The binder covered a loop-rich surface of a gamma-glutamylcyclotransferase family protein from Verrucomicrobiales, where aromatic side chains and exposed backbone lay beside an acidic patch. All structures and outcomes described here were computed, and none was tested in the laboratory.

Target sequence: MRLFVYGTLKRGLCNHGWMAGQQFIAEARTAPEYRMVDCGGYPGMFAVKLGGVSILGEIWEVDEAGRQKLDILEDVEGGEYALEPVQLMDDNDAAATDGVMEPVYTYIYKWTVVRMPDAGTDWRT

Starting nanobody, numbered sequentially along its chain: QLQLVESGGGLVQAGGSMRLSCAASGTAIIYVVGWHRQAPGKQRELVARISSTFILYDDSVKGRFTISRDNTKNTVYLQMNSLKVEDTAVYYCAARAPDPARGGVIKKYWGQGTQVTVSS

In silico complex, binder last:
């Protein structure tokens, strides 16, 4: 499957080791329909209807075993994150969106974000 | 290995107060701590969270509950005042912290829970 990562899984960041054995495809950014917050040392991205921004990240090809490990890291069973389709900008790298593409998924933050600090468009830590 | 141990639960009459504690052992670095609760037949819900940059509460407990942290004791507290029968639940402490076994990977940890019963 194609996975968009925007947080600690990105190359050079603290959880990137969980991507071992998966294939990097391209850098990319979301459509301007999202916001990102600091959830206490890690980011959460969520869709908004108005006032969204374009979040910078990476597209990876992830196999089923890799996805299962990432679901554990993101606490999908506990409902903190959910794996959902992401809308990408049309001007992303052509390799990332070439032809009729399968959906790209991302981990959407599902808990309340009220009073969490805005994290901008590019998570760097 | 980080371990979380909740304490302070028990039976209390409506209108009363109770303080829960979440003691952490192992690593000293905890990014965020939350209190959650699960009433019989209901899904677990977030009650309060604390980090270095924010404190937040569910609307149902605002003004009645206070979350606080004592870093010298590596303990997070939930002070619950003006308790109601609908506050009856198992209360769980949860934290995200580095995972020493995985070289600093952020992992979520849960305690075993403590029962709070509010009688009228």
């Amino acid at each position: 499957m194609r996975l968009f990562v925007y947080g600690t899984l990105k190359r050079g960041l603290c959880n990137h080791g969980w991507m071992a054995g998966q294939q990097f495809i391209a850098e990319a950014r979301t459509a301007p329909e999202y916001r990102m917050v600091d959830c206490g040392g890690y980011p959460g991205m969520f869709a908004v209807k108005l006032g969204g921004v374009s979040i910078l990240g990476e597209i990876w090809e992830v196999d089923e075993a890799g996805r299962q490990k990432l679901d554990i890291l993101e606490d999908v069973e506990g409902g903190e994150y959910a794996l959902e389709p992401v809308q990408l900008m049309d001007d992303n790298d052509a390799a990332a969106t070439d032809g009729v593409m399968e959906p790209v998924y991302t981990y959407i933050y599902k808990w309340t974000v009220v009073r969490m600090p805005d994290a901008g468009t590019d998570w760097r830590t | 290995q980080l371990q979380l141990v909740e304490s302070g639960g028990g039976l209390v009459q409506a209108g009363g107060s109770m303080r829960l504690s979440c003691a952490a052992s192992g690593t000293a670095i905890i990014y965020v701590v939350g209190w959650h609760r699960q009433a019989p037949g209901k899904q677990r819900e977030l009650v309060a969270r604390i980090s270095s940059t924010f404190i937040l509460y569910d609307d149902s407990v605002k003004g009645r509950f206070t979350i606080s942290r004592d870093n010298t004791k590596n303990t997070v507290y939930l002070q619950m005042n003006s308790l109601k029968v609908e506050d009856t639940a198992v209360y769980y402490c949860a934290a995200r912290a580095p995972d020493p076994a995985r070289g600093g990977v952020i992992k979520k940890y849960w305690g075993q829970g403590t029962q709070v019963t509010v009688s009228s």

In the binder's CDR3, R96 and K108 formed salt bridges to the acidic patch, while I106 lay against target C14 and N15. From CDR2, F54 packed against target C39, G40 and M116, and R49 hydrogen-bonded to target Y42, Y109 and the C39 backbone. Each mutant was made from and compared with the current lead, initially this design.

## Mutant 1: position 106

The edit I to L at position 106 ranked worse. Isoleucine had packed against target C14 and made a backbone hydrogen bond to target N15. Leucine is equally hydrophobic but branches farther from the backbone, so shape may have mattered, although the mutant could not be placed reliably.

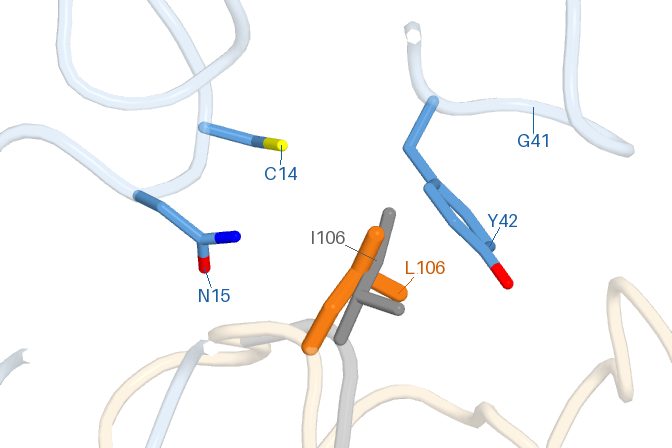
I to L at position 106, with the old side chain gray, the new one orange, and target C14, N15, G41 and Y42 blue. Here and below, any dashes link polar atoms that lie close in one sampled model; the text counts only contacts that most of the models share.

## Mutant 2: position 54

Changing F to W at position 54 was predicted to strengthen binding, and this mutant became the current lead. The larger ring kept only target M116 of phenylalanine's partners. Elsewhere, binder Y31 and V32 settled against target G41 and G40, and binder R49 traded its bond to target C39 for a salt bridge with E80. The benefit may therefore have come from a wider adjustment of the interface.

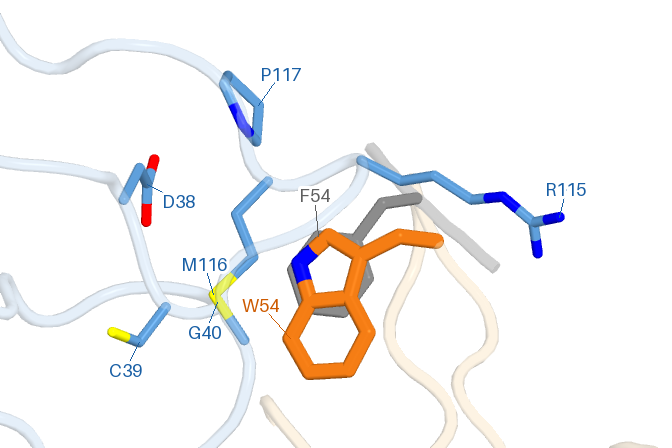
F to W at position 54, near target C39, G40 and M116.

## Mutant 3: position 98

The edit P to R at position 98 was predicted to be harmful. This CDR3 proline had no persistent target contact, and the mutant's placement was uncertain, so contacts did not explain the result.

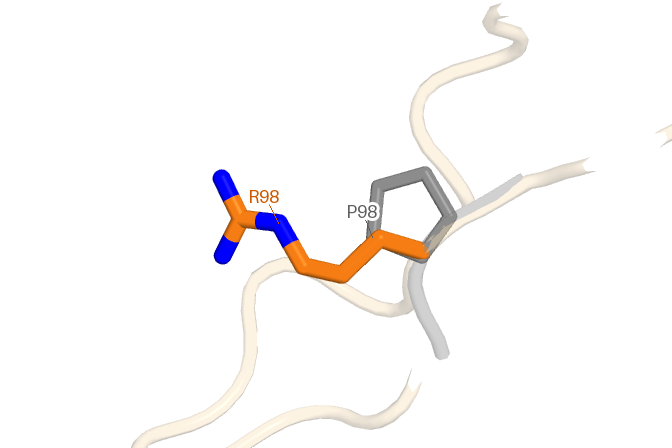
P to R at position 98, with no target residue close enough to draw.

## Mutant 4: position 96

With I in place of R at position 96, the design ranked far worse. Arginine had lain against target Y42, hydrogen-bonded to the L73 backbone and paired with E80. No dependable pose emerged for the mutant, plausibly because a short hydrocarbon side chain can supply neither polar interaction.

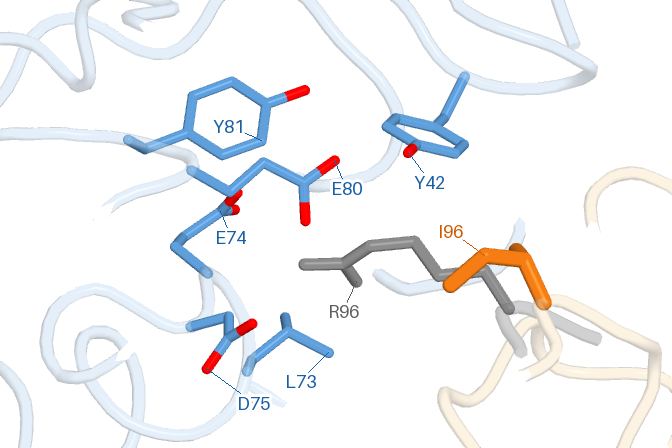
R to I at position 96, near target Y42, L73 and E80.

## Mutant 5: positions 96 and 106

Combining R to L at position 96 with I to S at position 106 was predicted to weaken binding greatly. Leucine removed the charge facing target E80, and serine removed much of the hydrophobic surface facing target C14. Either loss could have left the binder without a clear placement.

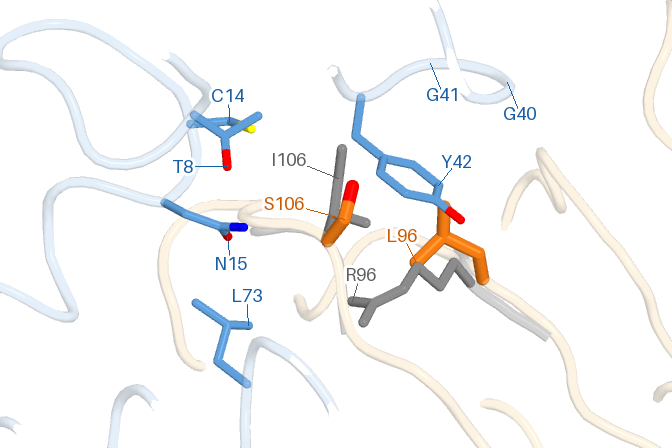
R to L at position 96 and I to S at position 106, laid onto the earlier pose near target C14, Y42 and L73.

## Mutant 6: positions 96 and 106

R to F at position 96 with I to A at position 106 ranked far worse. Phenylalanine might in principle stack on target Y42, but could not replace the salt bridge to E80, and alanine offered target C14 only a methyl group. The complex was too uncertain to show new contacts.

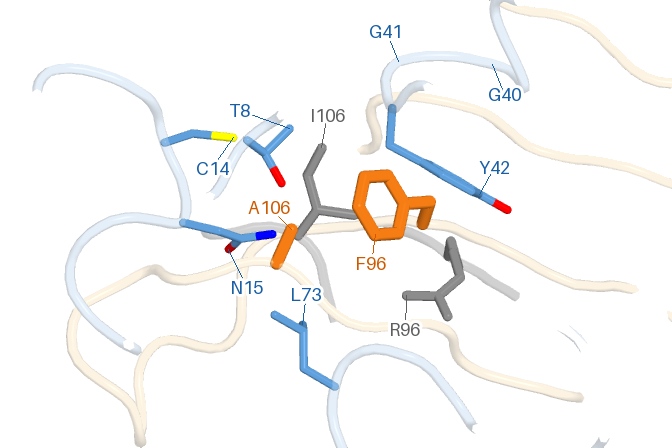
R to F at position 96 and I to A at position 106, near target C14, N15, Y42 and L73.

## Mutant 7: positions 56 and 108

The pair L to I at position 56 and K to F at position 108 was predicted to be strongly deleterious. L56 in CDR2 had touched target T112, while K108 had bridged target D75 and E80. Losing those salt bridges seemed the likelier cause, but the edits were not separated and no reliable pose was found.

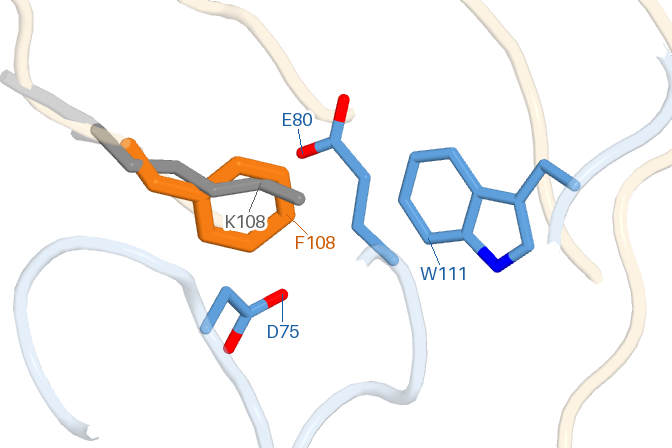
K to F at position 108, near target D75, E80 and W111.

## Mutant 8: positions 49 and 98

R to N at position 49 with P to R at position 98 ranked better, and both edits were carried forward. Asparagine gave up arginine's bonds to target Y42, Y109 and E80 and only grazed W111. Binder R98 made no lasting contact, while binder R44 gained a salt bridge to target D75. This mutant differed from mutant 3 only at position 49, so asparagine was preferred there when R98 was present. Perhaps R49's bonds did not repay the cost of burying its charge.

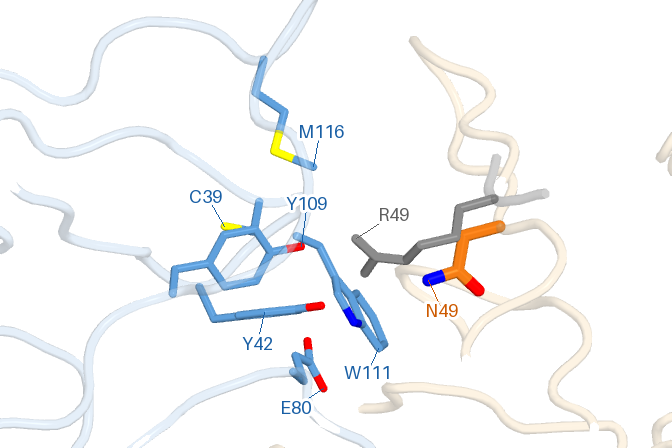
R to N at position 49, near target Y42, E80, Y109 and W111.

## Mutant 9: positions 49 and 54

A mutant carrying N to I at position 49 and W to V at position 54 was predicted to bind far worse. In the current lead, W54 covered target C39 and M116, a span that valine probably could not match. With no trustworthy pose, the part played by I49 remained unknown.

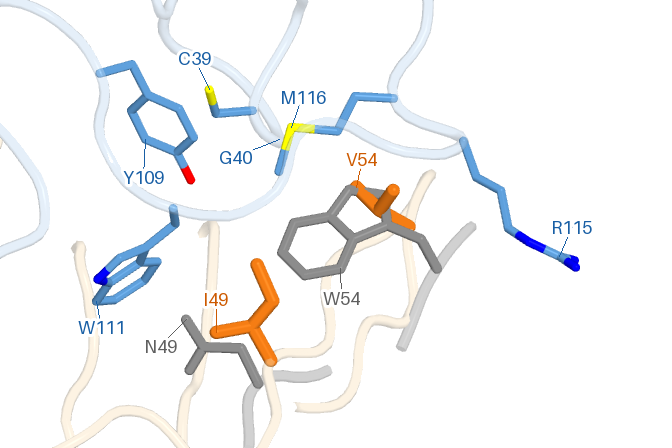
W to V at position 54 and N to I at position 49, near target C39, W111 and M116.

## Mutant 10: position 104

The edit G to Y at position 104 ranked far worse. Glycine had only brushed target C14, whereas tyrosine packed against it, so the contacts did not account for the loss. CDR3 may have needed a backbone conformation that glycine adopts more easily.

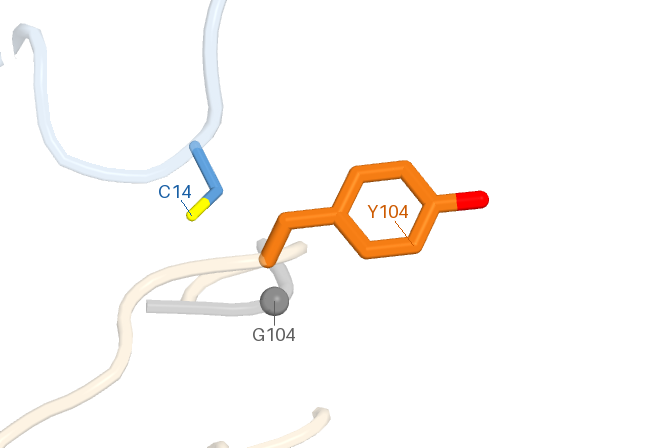
G to Y at position 104, beside target C14.

## Mutant 11: positions 96 and 107

Together, R to F at position 96 and K to Y at position 107 were predicted to be very harmful. The mutant had no well-defined pose. Binder K107 had scarcely reached target L73, so the loss of R96's interactions with target Y42, L73 and E80 was the more plausible explanation.

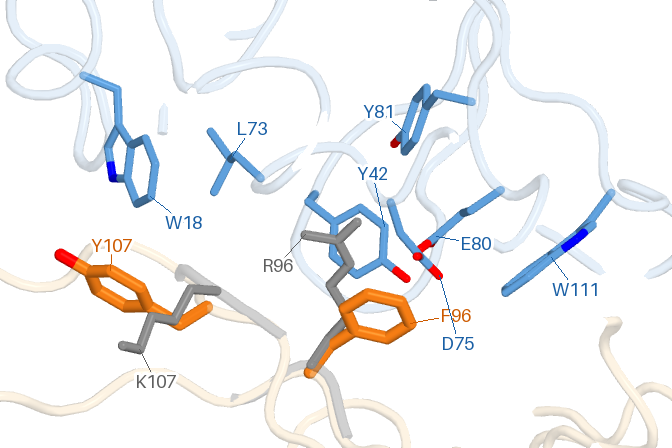
R to F at position 96 and K to Y at position 107, laid onto the earlier pose near target W18, Y42, L73 and E80.

## Mutant 12: position 31

Y to H at position 31 was predicted to be beneficial and joined the current lead. The CDR1 tyrosine had rested on target G40 and G41. Histidine stayed against G40 and hydrogen-bonded to its backbone, which glycine leaves accessible to a compact polar ring. Binder R98 and Q43 gained bonds to the backbones of target G41 and E77, respectively. These additions may have outweighed binder W54's lost packing with target C39. Binder I106 also shifted from target C14 to Y42.

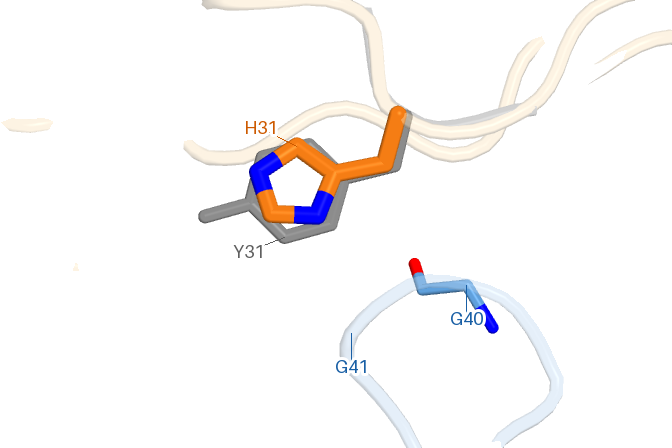
Y to H at position 31, beside target G40 and G41.

## Mutant 13: position 106

Changing I to Y at position 106 was predicted to weaken binding sharply. Isoleucine had fitted against target Y42 while its backbone bonded to target N15. The mutant could not be positioned with confidence, possibly because the ring was too bulky for that space.

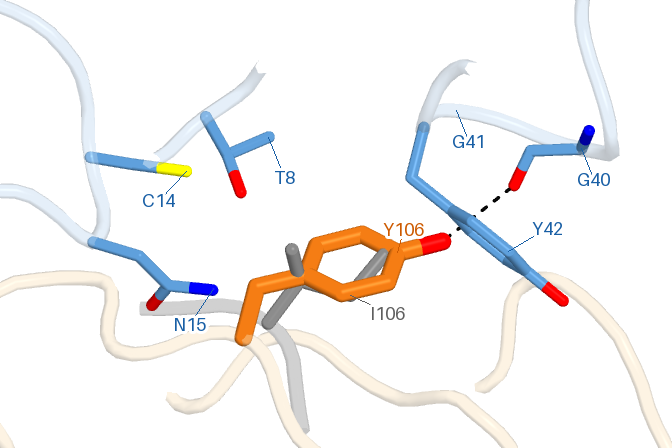
I to Y at position 106, near target C14, N15 and Y42.

## Mutant 14: positions 56 and 106

L to W at position 56 with I to Y at position 106 ranked far worse. No convincing pose showed whether tryptophan kept leucine's contact with target T112. Because Y106 alone had already ranked far worse, the result showed only that W56 did not rescue it.

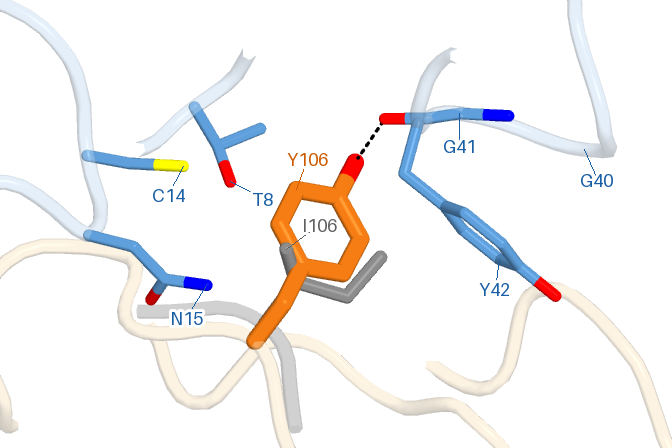
I to Y at position 106, with target T8, C14, N15 and Y42 nearby.

## Mutant 15: positions 106 and 108

The edits I to V at position 106 and K to R at position 108 were predicted to be highly deleterious. Valine kept the backbone bond to target N15 but lost the packing against Y42. Arginine preserved the salt bridges to target D75 and E80 and added contact with W111. Binder Q43 and R98 lost their bonds to the target backbone. Even conservative edits thus appeared to disturb the fit, though neither could be blamed alone.

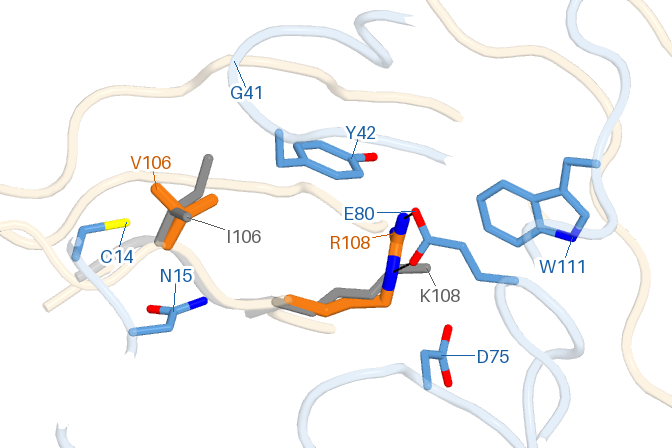
I to V at position 106 and K to R at position 108, near target N15, Y42, D75, E80 and W111.

## Mutant 16: positions 49 and 107

With N to Y at position 49 and K to Q at position 107, the design was predicted to bind better and became the current lead. Tyrosine packed against target W111, which asparagine had only skimmed, while glutamine, like lysine, hardly met target W18 and L73. Binder V32 gained contact with target Y42, binder W54 bonded to the target C39 backbone, and binder H36 moved from target W111 to G78. Contacts with target E77 and T112 were lost. Aromatic packing was a plausible source of the gain, but the edits were not tested separately.

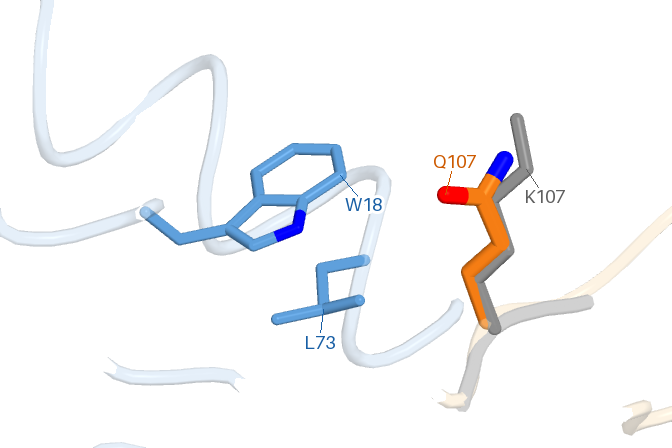
K to Q at position 107, near target W18 and L73.

## Mutant 17: positions 49 and 103

Y to R at position 49 with G to K at position 103 ranked worse. Arginine recovered its bonds to target Y42, Y109 and E80, but binder V32, H36 and W54 lost their newly acquired contacts. Lysine, like glycine, only grazed target C14. The result fitted a preference for an uncharged residue at position 49, although replacing a CDR3 glycine could also have contributed.

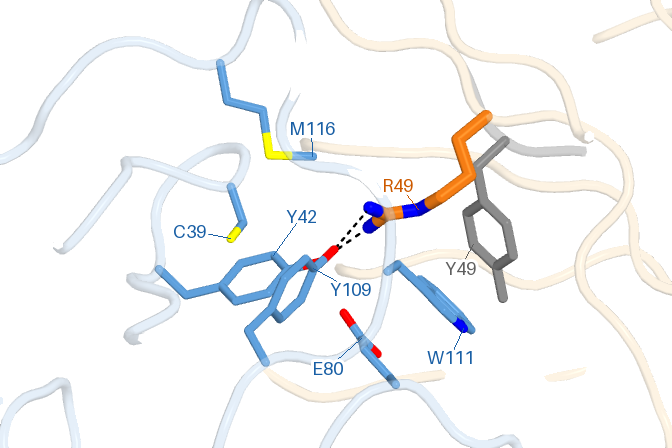
Y to R at position 49, near target Y42, E80, Y109 and W111.

## Mutant 18: positions 32 and 49

Pairing V to A at position 32 with Y to R at position 49 was predicted to weaken binding greatly. Alanine lost valine's packing against target Y42 and lay only loosely by C39 and G40. Arginine hydrogen-bonded to target Y42 and Y109 but formed no salt bridge, and binder L56 lost contact with target W111. Poorer packing and an unpaired charge may both have counted.

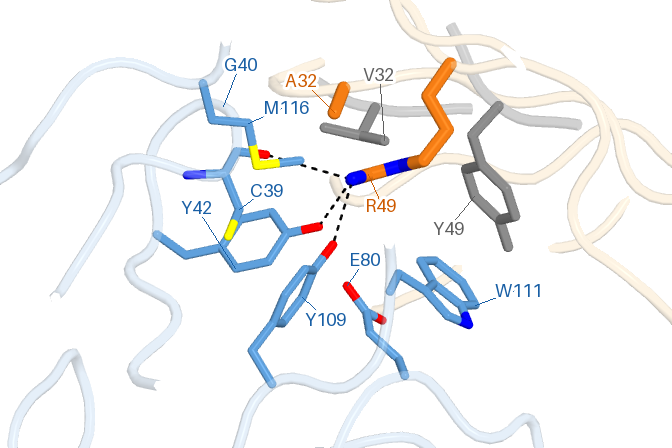
Y to R at position 49 and V to A at position 32, near target C39, G40, Y42 and W111.

## What the predictions favored

Mutant 16 was the best overall and ranked far better than the start. It carried Y to H at position 31, R to Y at position 49, F to W at position 54, P to R at position 98 and K to Q at position 107.

Final sequence: QLQLVESGGGLVQAGGSMRLSCAASGTAIIHVVGWHRQAPGKQRELVAYISSTWILYDDSVKGRFTISRDNTKNTVYLQMNSLKVEDTAVYYCAARARDPARGGVIQKYWGQGTQVTVSS

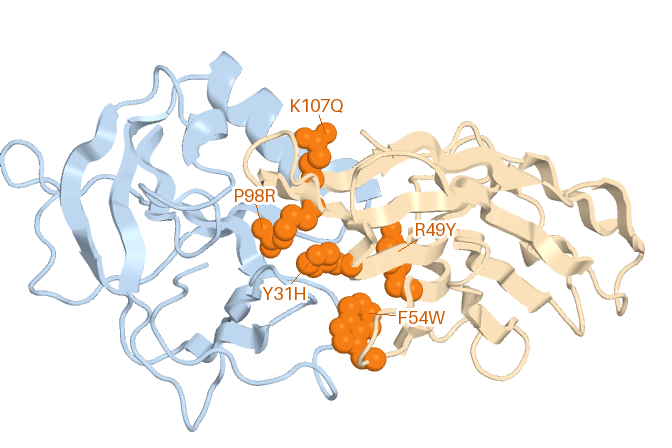
The final complex, with the target pale blue, the binder pale orange and the side chains that differ from the start as orange spheres.

The predictions favored a CDR3 that met the target's acidic patch with positive charge, using R96 against target E80 and Y42, and K108 against target D75 and E80. They also favored isoleucine at position 106, beside target N15 and Y42, where even leucine ranked worse. Around this core, the preferred binder offered the target's C39 to G41 backbone hydrogen bonds from W54, H31 and R98, although R98 ranked worse when introduced alongside R49. It also set the W54 ring against target M116 and, on evidence from paired edits only, Y49 against target W111 and V32 against target Y42.

The predictions disfavored hydrophobic replacements at binder positions 96 and 108, changes of size or shape at 106, tyrosine in place of G104 and, less certainly, smaller side chains at 32 and 54 or arginine at 49. Extra contacts alone did not ensure a better rank, and the favored designs kept the CDR3 core intact while adjusting the residues around it.